Improving a nanobody against a single-stranded DNA-binding protein

The target is the single-stranded DNA-binding protein from Erysipelothrix, possibly one domain of it.

Target sequence: MNKVIITGTLHGQLVKNEIGEGKSKLLFTIISRNDYPNREGIYENTFINCVAWNETAGFILRNFKSGDSIEAIGSIINETWEKDGVKQYKDRIHIKDVGFVPVKLKSQTE

Starting nanobody, numbered sequentially along the chain shown: QVQLVESGGGLVQVGGSLRLSCVVSGSYSSTYVMGWYRQAPGKRREMVADIITEGNIYYAGSVKGRFTISRDNAKKTSYLQMNNVKPEDTGVYYCRLDSSADYWGQGTQVTVSS

The predicted pose of the binder on its target:
């Protein structure tokens, strides 16, 4: 089983790339706050590189923007390519489904 | 604690350029989002740009292609290069650091004159 569940903040300039044959690709980042501090007591963020395809990519573009909370389900994939004759590797999460994160509003007396 | 100090604001002519800086003192991580917001008189504060890395930048549509955000993690500093400024760019510009707590600067005035 290869499943990943992430909740975080969507980040990036969301641009859908048409790659031919009716396929489309969306690359973006989900920023997740670590639940443990570093040696200095600072909670750092983890950047999670994501890819969505076709209908899933379209849904994200229509319903989300940079800075929005998002929950996502997918699987880890390896992307490989060559640059100057050298194999390159990048892990991404292939996003299968996304959801809206419910946010309870604070009192508006601030 | 954390403090943010903006600098570089002032008077600039339409079509001119201005560079804003924001220096963070205190707790800092290169994984925190650094951003710039602005507020014109009588309007709500709006996002202008933010950055994590060169590959992870957002621009508001009204400034895309004219403004450039960057950061220098060694100096704990973000920069907003404002080019080809317009009268609608007039306002108070605020630096933001989105960390485990949300920190804001005091703001720096930018005034675009004809």
């Amino acid at each position: 089983m290869n499943k990943v569940i992430i909740t975080g903040t969507l980040h990036g300039q969301l641009v859908k790339n048409e790659i031919g044959e009716g396929k489309s690709k969306l690359l973006f980042t989900i920023i997740s706050r670590n639940d443990y501090p570093n040696r200095e007591g600072i909670y750092e963020n983890t950047f999670i590189n994501c890819v969505a395809w076709n209908e899933t990519a379209g849904f994200i573009l229509r319903n989300f923007k940079s800075g929005d909370s998002i929950e996502a389900i997918g699987s880890i994939i390896n992307e490989t390519w060559e640059k100057d004759g050298v194999k390159q590797y990048k892990d991404r999460i292939h996003i299968k489904d996304v959801g809206f994160v419910p946010v309870k509003l604070k009192s508006q007396t601030e | 604690q954390v403090q943010l100090v903006e600098s570089g604001g002032g008077l600039v002519q339409v079509g001119g350029s201005l560079r804003l800086s924001c220096v963070v003192s205190g707790s800092y991580s290169s994984t925190y989002v650094m951003g710039w917001y602005r507020q014109a008189p009588g309007k709500r504060r709006e996002m202008v740009a933010d950055i994590i890395t060169e590959g992870n930048i957002y621009y508001a549509g009204s400034v895309k292609g004219r403004f450039t955000i960057s950061r220098d993690n060694a100096k704990k500093t973000s920069y907003l290069q404002m080019n080809n400024v317009k009268p609608e760019d007039t306002g108070v510009y605020y630096c933001r650091l989105d960390s485990s707590a949300d920190y804001w600067g005091q703001g720096t005035q930018v005034t675009v004159s004809s």

Nothing here was measured in a laboratory: the structures are modelled, and each effect is called from how a structure prediction model rates the interface.

Round 1. The starting design is the first incumbent, and the double substitution N56Q/S99E is tried on it. Binder Asn56, in CDR2, hydrogen-bonds to the target's Thr29, on a strand. Binder Ser99, in CDR3, uses its backbone to hydrogen-bond to the target's Arg33, also on a strand. The variant comes out behind in the prediction, and the incumbent stays. Neither Gln56 nor Glu99 is placed with confidence. A possible reason is that glutamate brings a charge that must give up water at the interface, but the pair does not show which substitution is at fault.

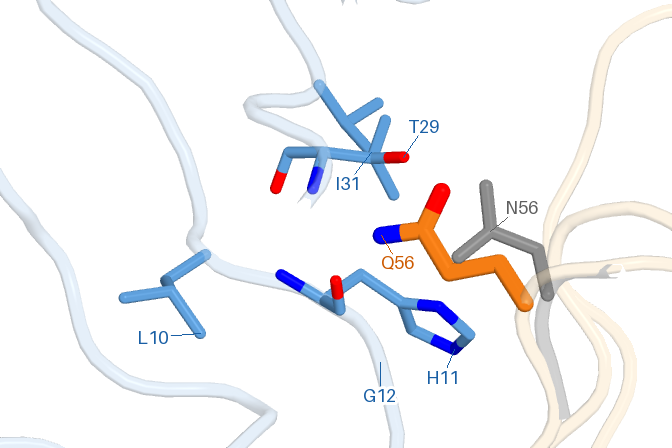
N56Q laid onto the earlier design's pose, with the old side chain in gray, the new one in orange and target residues Leu10, His11, Gly12, Thr29 and Ile31 in blue. Each close-up shows one of several predicted models, with close polar atoms joined by dashes; the text goes by what most predictions agree on, which may be fewer bonds.

Round 2. The substitution is S27K, in CDR1. Binder Ser27 rests against the target's Ile42, in a loop that also carries Glu40 and Glu44. The modelled interface improves, and S27K joins the incumbent. Lys27 still lies against Ile42. Nearby, binder Ser30 gains hydrogen bonds to target Glu44 through both backbone and side chain, while Ser29 now packs against Glu44 instead of hydrogen-bonding to it. The hydrogen bonds from binder Tyr32 to the backbone of target Tyr43, and from binder Asn56 to target Thr29, are lost. The likely benefit is a positive charge close to an acidic loop, although no salt bridge appears in this model.

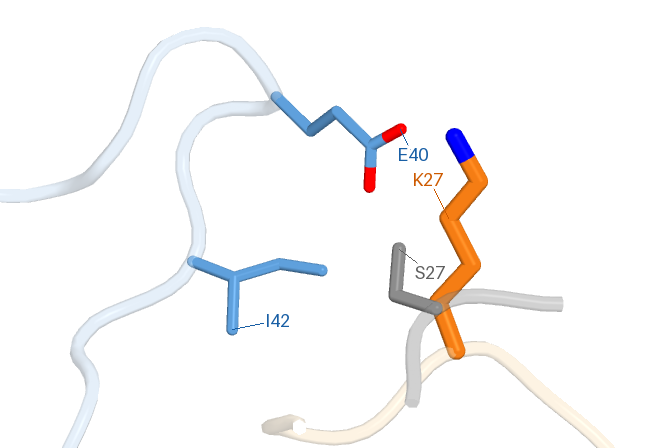
S27K beside target residues Glu40 and Ile42.

Round 3. S29P/D98A changes one residue in CDR1 and one in CDR3. Binder Ser29 packs against the target's Glu44, and binder Asp98 lightly brushes the target's Thr9, His11, Arg33 and Asn45, all on strands. The pair is computed to be strongly unfavorable, so the incumbent is kept. Neither new residue has a reliable position in the model. Alanine removes a negative charge near target Arg33, which may be part of the cost, but proline's stiffer backbone could matter as well.

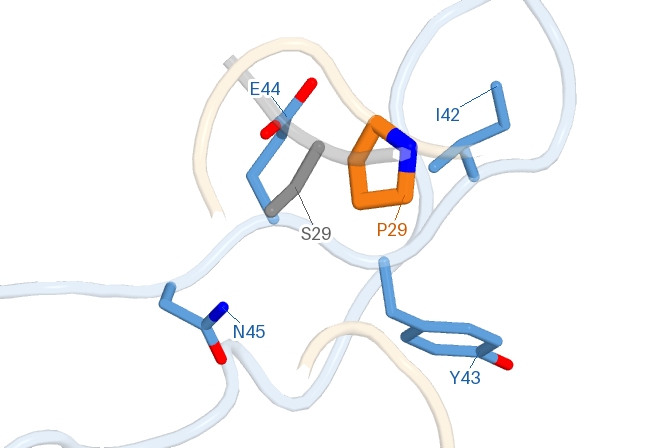
S29P near target residues Ile42, Tyr43, Glu44 and Asn45.

Round 4. Y58I/D98R pairs CDR2 with CDR3. Binder Tyr58 lies over the target's loop residues Gly12 and Gln13, while Asp98 has the same light contacts as before, Arg33 among them. The variant falls far behind in the prediction and is dropped. The model is unsure where Ile58 and Arg98 go. Arg98 would put a positive charge near the target's own Arg33, a plausible source of repulsion, though the loss of tyrosine's aromatic ring cannot be ruled out.

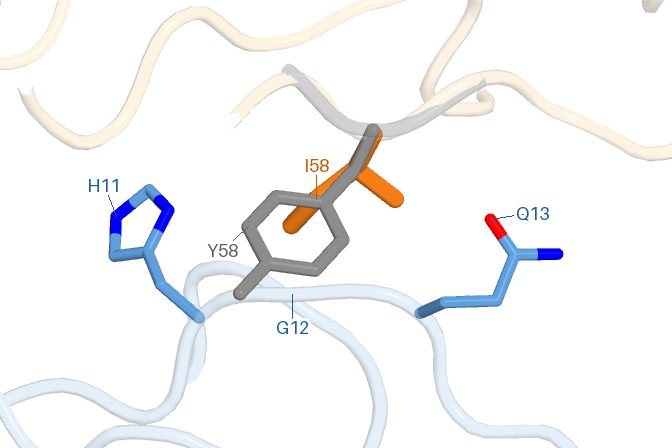
Y58I laid onto the earlier design's pose, with target residues His11, Gly12 and Gln13.

Round 5. V33H/Y58N touches CDR1 and CDR2. Binder Val33 packs against the target's His11 and Ile31 on the strands, and Tyr58 covers Gly12 and Gln13. The modelled interface deteriorates badly, and the incumbent does not change. Both replacements are left without a dependable placement. Each is more polar than the residue it replaces, which probably suits these packing positions poorly, but the two effects are not separated.

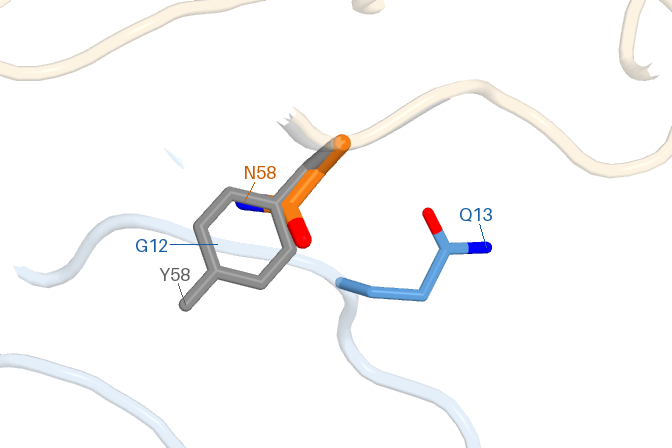
Y58N laid onto the earlier design's pose, with target residues Gly12 and Gln13.

Round 6. S29V/D98N returns to two positions already seen. Binder Ser29 packs against target Glu44, and Asp98 sits lightly among Thr9, His11, Arg33 and Asn45. This pair too is computed to be highly unfavorable, and it is not carried forward. The model gives no trustworthy position for Val29 or Asn98. Asparagine is about the size of aspartate but has no charge, so the result is consistent with a need for negative charge near Arg33. Val29 changed at the same time, so this remains a suspicion.

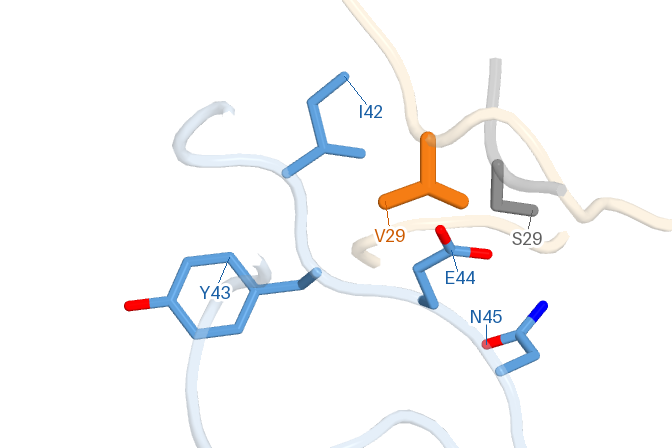
S29V near target residues Ile42, Tyr43, Glu44 and Asn45.

Round 7. S30K is tried alone, in CDR1. Binder Ser30 hydrogen-bonds to the target's Glu44 twice over, once through its backbone and once through its side chain. The prediction barely moves, and the incumbent stays. Lys30 keeps the backbone hydrogen bond and packs against Glu44 in place of the side-chain hydrogen bond. The likely explanation is an even trade, with a hydrogen bond given up for a longer side chain of opposite charge to Glu44.

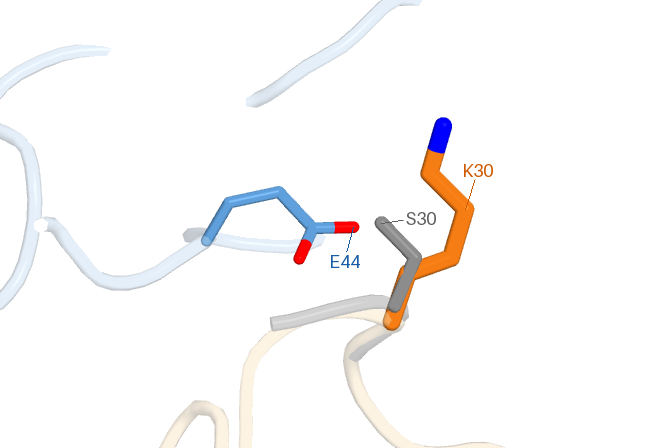
S30K beside target residue Glu44.

Round 8. I52L/Y59Q changes two CDR2 residues. Binder Ile52 packs against the target's Phe47, on a strand, and binder Tyr59 has only a slight contact with Gln13. The pair comes out ahead in the prediction, and both substitutions enter the incumbent. Leu52 still packs against Phe47 and Gln59 still just reaches Gln13. The listed contacts therefore do not explain the gain, nor do they show which substitution brings it.

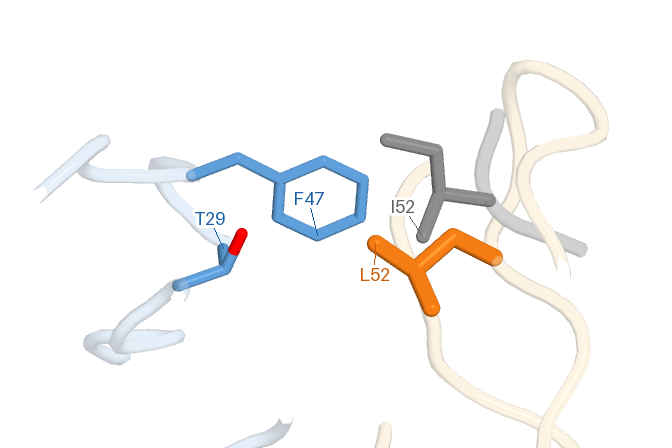
I52L beside target residues Thr29 and Phe47.

Round 9. E54G/S100R spans CDR2 and CDR3. Binder Glu54 packs against target Phe47. Binder Ser100 hydrogen-bonds through its backbone to target Arg33 and also packs against Tyr43, in a loop. The modelled interface is much worse, and the incumbent holds. Gly54 and Arg100 both lack a confident position. Arginine is far larger than serine, so crowding at position 100 is one likely cause; glycine also takes away the side chain that lay against Phe47.

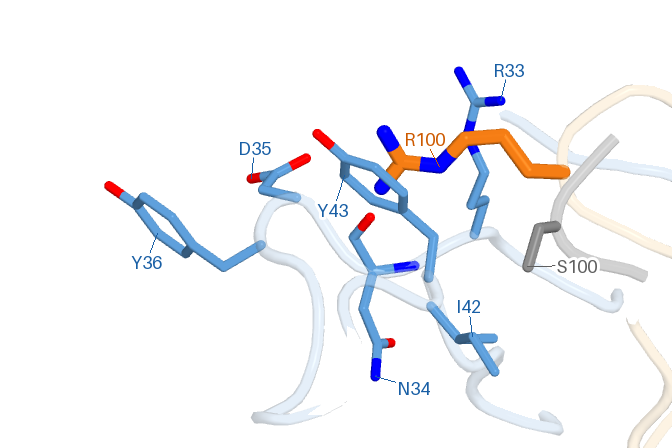
S100R laid onto the earlier design's pose, with target residues Arg33, Asn34, Asp35, Tyr36, Ile42 and Tyr43.

Round 10. S30K is tried again, now on an incumbent that carries Leu52 and Gln59. Binder Ser30 still makes its backbone and side-chain hydrogen bonds to target Glu44. Once more the outcome is close to level, and the incumbent is unchanged. Lys30 keeps only the backbone hydrogen bond. That bond does not depend on the side chain, which may be why the position tolerates the swap.

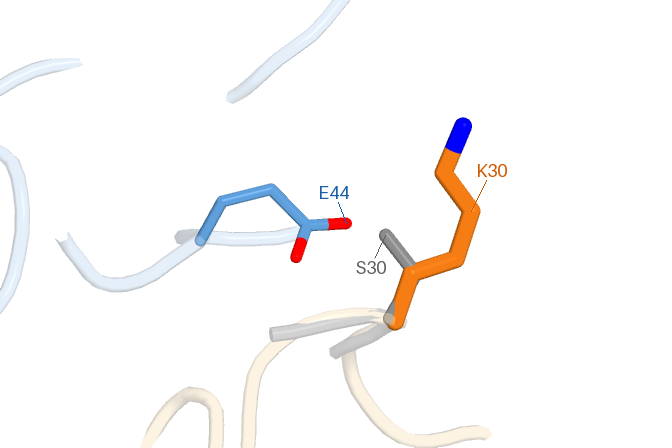
S30K beside target residue Glu44, in the background carrying Leu52 and Gln59.

Round 11. Y32A/E54D trims one side chain in CDR1 and one in CDR2. Binder Tyr32 makes only marginal contact with the target's Asn45 and Phe47, while Glu54 packs against Phe47. The computed effect is neutral, so the incumbent remains. Ala32 still grazes Asn45, and Asp54 has a weaker contact with Phe47. Elsewhere, binder Lys27 forms a salt bridge with target Glu40, Leu52 reaches His11, and Val33 moves its packing from His11 to Phe47. Tyr32 probably had little contact to lose, and aspartate keeps glutamate's charge.

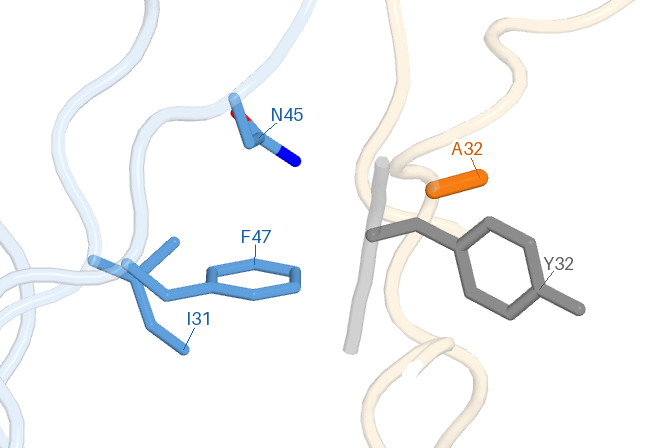
Y32A near target residues Ile31, Asn45 and Phe47.

Round 12. Y32F/V33D changes two neighbors in CDR1. Binder Tyr32 has its marginal contacts with Asn45 and Phe47, and Val33 packs against His11 and Ile31 of the target. The variant lands far behind in the prediction and is set aside. Neither Phe32 nor Asp33 is confidently modelled. The more likely culprit is Asp33, which puts a charge where a nonpolar side chain had packed against Ile31, although the pair does not prove it.

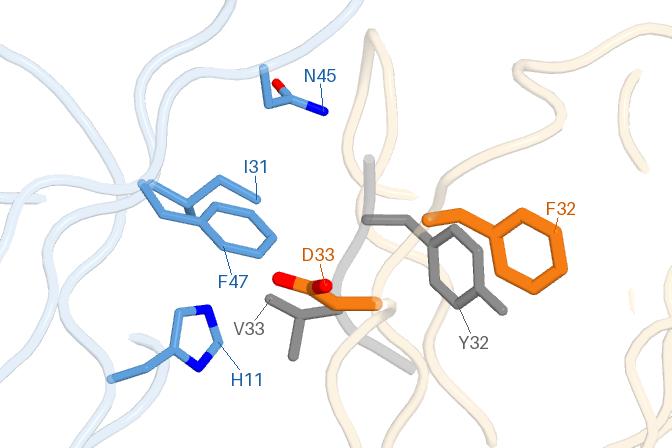
V33D and Y32F laid onto the earlier design's pose, with target residues His11, Ile31, Asn45 and Phe47.

Round 13. S29I/S30I converts two adjacent CDR1 serines. On the binder, Ser29 packs against target Glu44, and Ser30 hydrogen-bonds to it through backbone and side chain. The pair is computed to be very unfavorable, and the incumbent stands. The model loses a clear position for both isoleucines. Two nonpolar side chains next to a charged glutamate are a likely mismatch, but the share owed to each is unknown.

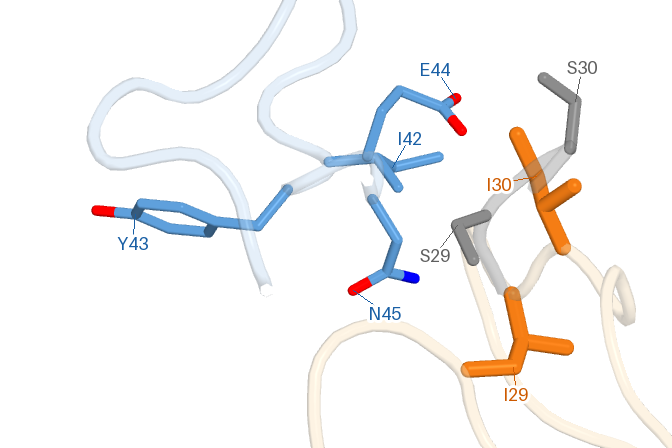
S30I and S29I laid onto the earlier design's pose, with target residues Ile42, Tyr43, Glu44 and Asn45.

Round 14. S29N/S100T makes two modest changes, in CDR1 and CDR3. Binder Ser29 packs against target Glu44, and Ser100 pairs a backbone hydrogen bond to Arg33 with packing against Tyr43. The modelled interface deteriorates sharply, and neither change is kept. Asn29 and Thr100 have no settled placement. Both stay polar but are larger than serine, so limited space at one or both positions is a reasonable inference.

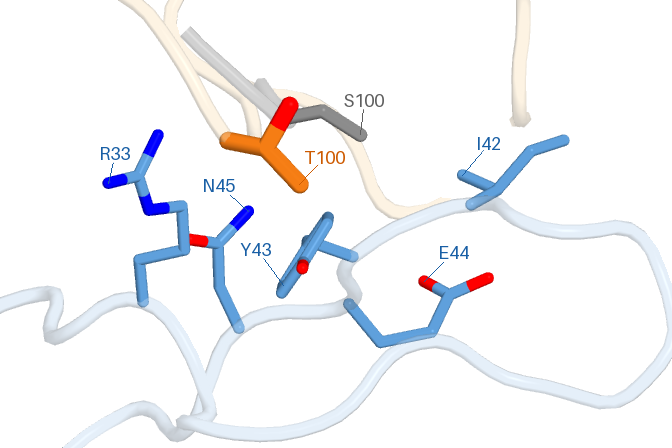
S100T laid onto the earlier design's pose, with target residues Arg33, Ile42, Tyr43, Glu44 and Asn45.

Round 15. Y28N/S100D again joins CDR1 to CDR3. Binder Tyr28 lightly touches target Ile42, and Ser100 keeps its contacts with Arg33 and Tyr43. The prediction puts this variant far behind, and the incumbent carries on. Asn28 and Asp100 are both uncertain in the model. Asp100 has the opposite charge to target Arg33, so charge attraction alone evidently does not rescue the pair. Extra bulk at 100 may again be the problem, with the loss of Tyr28 as an alternative.

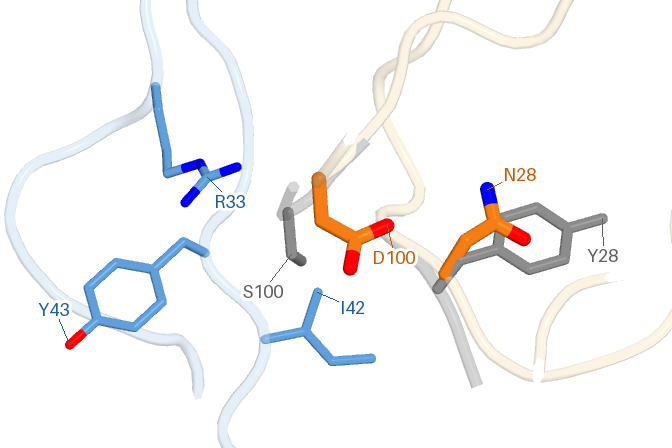
S100D and Y28N near target residues Arg33, Ile42 and Tyr43.

Round 16. T53I/Q59Y works within CDR2, and Q59Y restores the residue of the starting design. Binder Thr53 has a faint contact with target Phe47, and Gln59 a similar one with Gln13. The result is computed to be heavily unfavorable, and the incumbent is retained. Neither Ile53 nor Tyr59 is placed reliably. The slight contacts do not explain so large a drop. Earlier incumbents carried Tyr59, so T53I is the likelier suspect, but it was never tested alone.

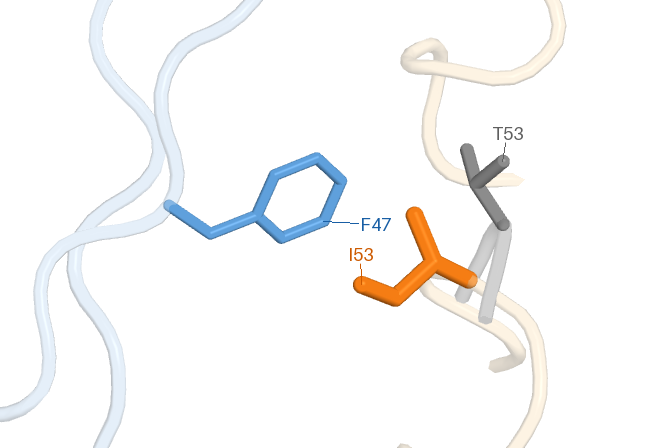
T53I near target residue Phe47.

Round 17. Y32A/I57F combines CDR1 and CDR2. Binder Tyr32 only skims target Asn45 and Phe47, and binder Ile57 has no steady contact with the target. The modelled interface improves, and both substitutions are carried forward. The pose shifts: Phe57 now lightly meets His11, Gly12 and Gln13, Ala32 stays near Asn45, Leu52 gains packing against His11, and Val33 loses its own. Phenylalanine's larger aromatic surface may help at the edge of the interface, but the pair does not isolate its effect.

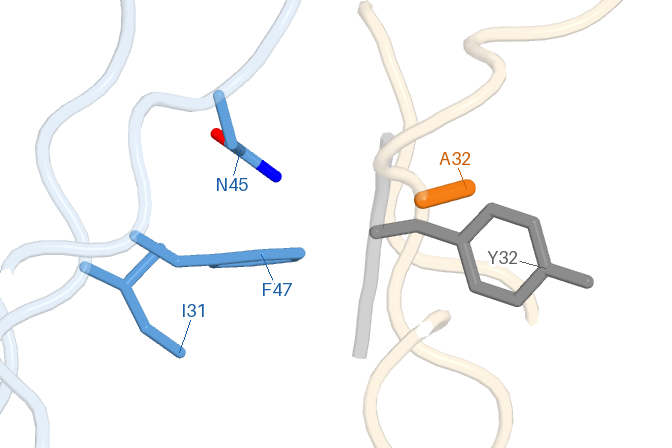
Y32A near target residues Ile31, Asn45 and Phe47.

Round 18. S30K/S99Y joins CDR1 to CDR3. Binder Ser30 has its two hydrogen bonds to target Glu44, and Ser99 hydrogen-bonds through its backbone to Arg33. The variant comes out ahead in the prediction and becomes the incumbent. Lys30 keeps its backbone bond to Glu44, while Tyr99 gives up the bond to Arg33 and packs against Thr9 and Ile31. Binder Lys27 now packs against Glu40 and Asp98 hydrogen-bonds to Asn45, while Ser100 loses a side-chain hydrogen bond to the backbone of Tyr43. S30K alone was neutral twice, so Tyr99, with its broad aromatic surface, is the likelier source of the gain.

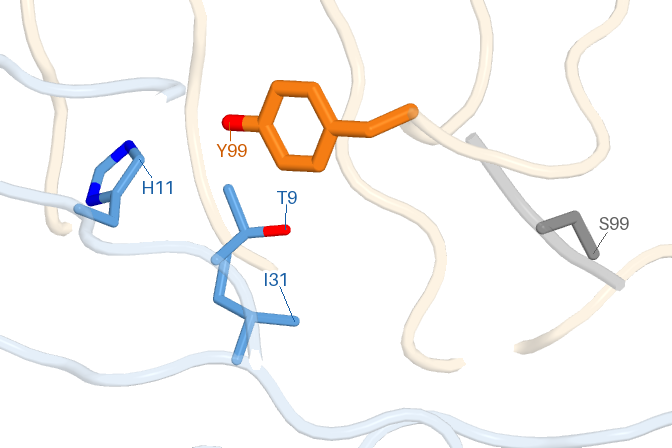
S99Y, with the old binder laid onto the new pose, and target residues Thr9, His11 and Ile31.

The overall best design is the incumbent after round 18. It carries S27K, S30K, Y32A, I52L, I57F, Y59Q and S99Y, and is predicted to be far better than the start, with a moderately confident interface.

Best design: QVQLVESGGGLVQVGGSLRLSCVVSGKYSKTAVMGWYRQAPGKRREMVADILTEGNFYQAGSVKGRFTISRDNAKKTSYLQMNNVKPEDTGVYYCRLDYSADYWGQGTQVTVSS

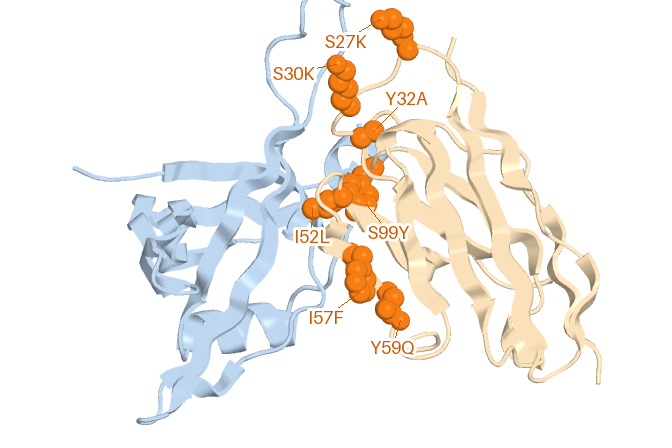
The whole complex, with the target in pale blue, the binder in pale orange, and the side chains that differ from the start as orange spheres.

What this target wants from a binder

The predictions favor a binder that answers the target's acidic loop with positive charge and covers its strands with nonpolar and aromatic side chains. At the loop, lysine at 27 is the clearest lesson, because it was tested alone; in the best model it packs against Glu40 and Ile42. Lysine at 30 is tolerated rather than clearly helpful. Position 29 is best left as serine: proline, valine, isoleucine and asparagine all appeared in much worse variants, though always with a partner.

On the strands, leucine at 52 packs against His11, Thr29 and Phe47, and tyrosine at 99 against Thr9 and Ile31. Both arrived in favorable pairs, so their individual credit is inferred. Valine at 33 and tyrosine at 58 also look worth keeping, since polar replacements at 33 and the loss of the aromatic ring at 58 came with large predicted losses. Phenylalanine at 57 is promising but unproven, and alanine at 32 seems acceptable.

Aspartate at 98 deserves protection. In the best model it forms a salt bridge with Arg33 and a hydrogen bond to Asn45, and every variant that removed its negative charge fared far worse, again with a partner each time. Serine at 100 is similar: arginine, threonine and aspartate, all larger, each featured in a poor pair. Thr31, which bonds with Glu44 and Asn45, and Asp50, which bonds with His11, were never varied, so keeping them rests on their modelled contacts alone.

The things to avoid, then, are nonpolar residues beside Glu44, added charge at 33, loss of negative charge at 98 and added bulk at 100. Where substitutions were tested only in pairs, testing each one alone would show which of these cautions hold.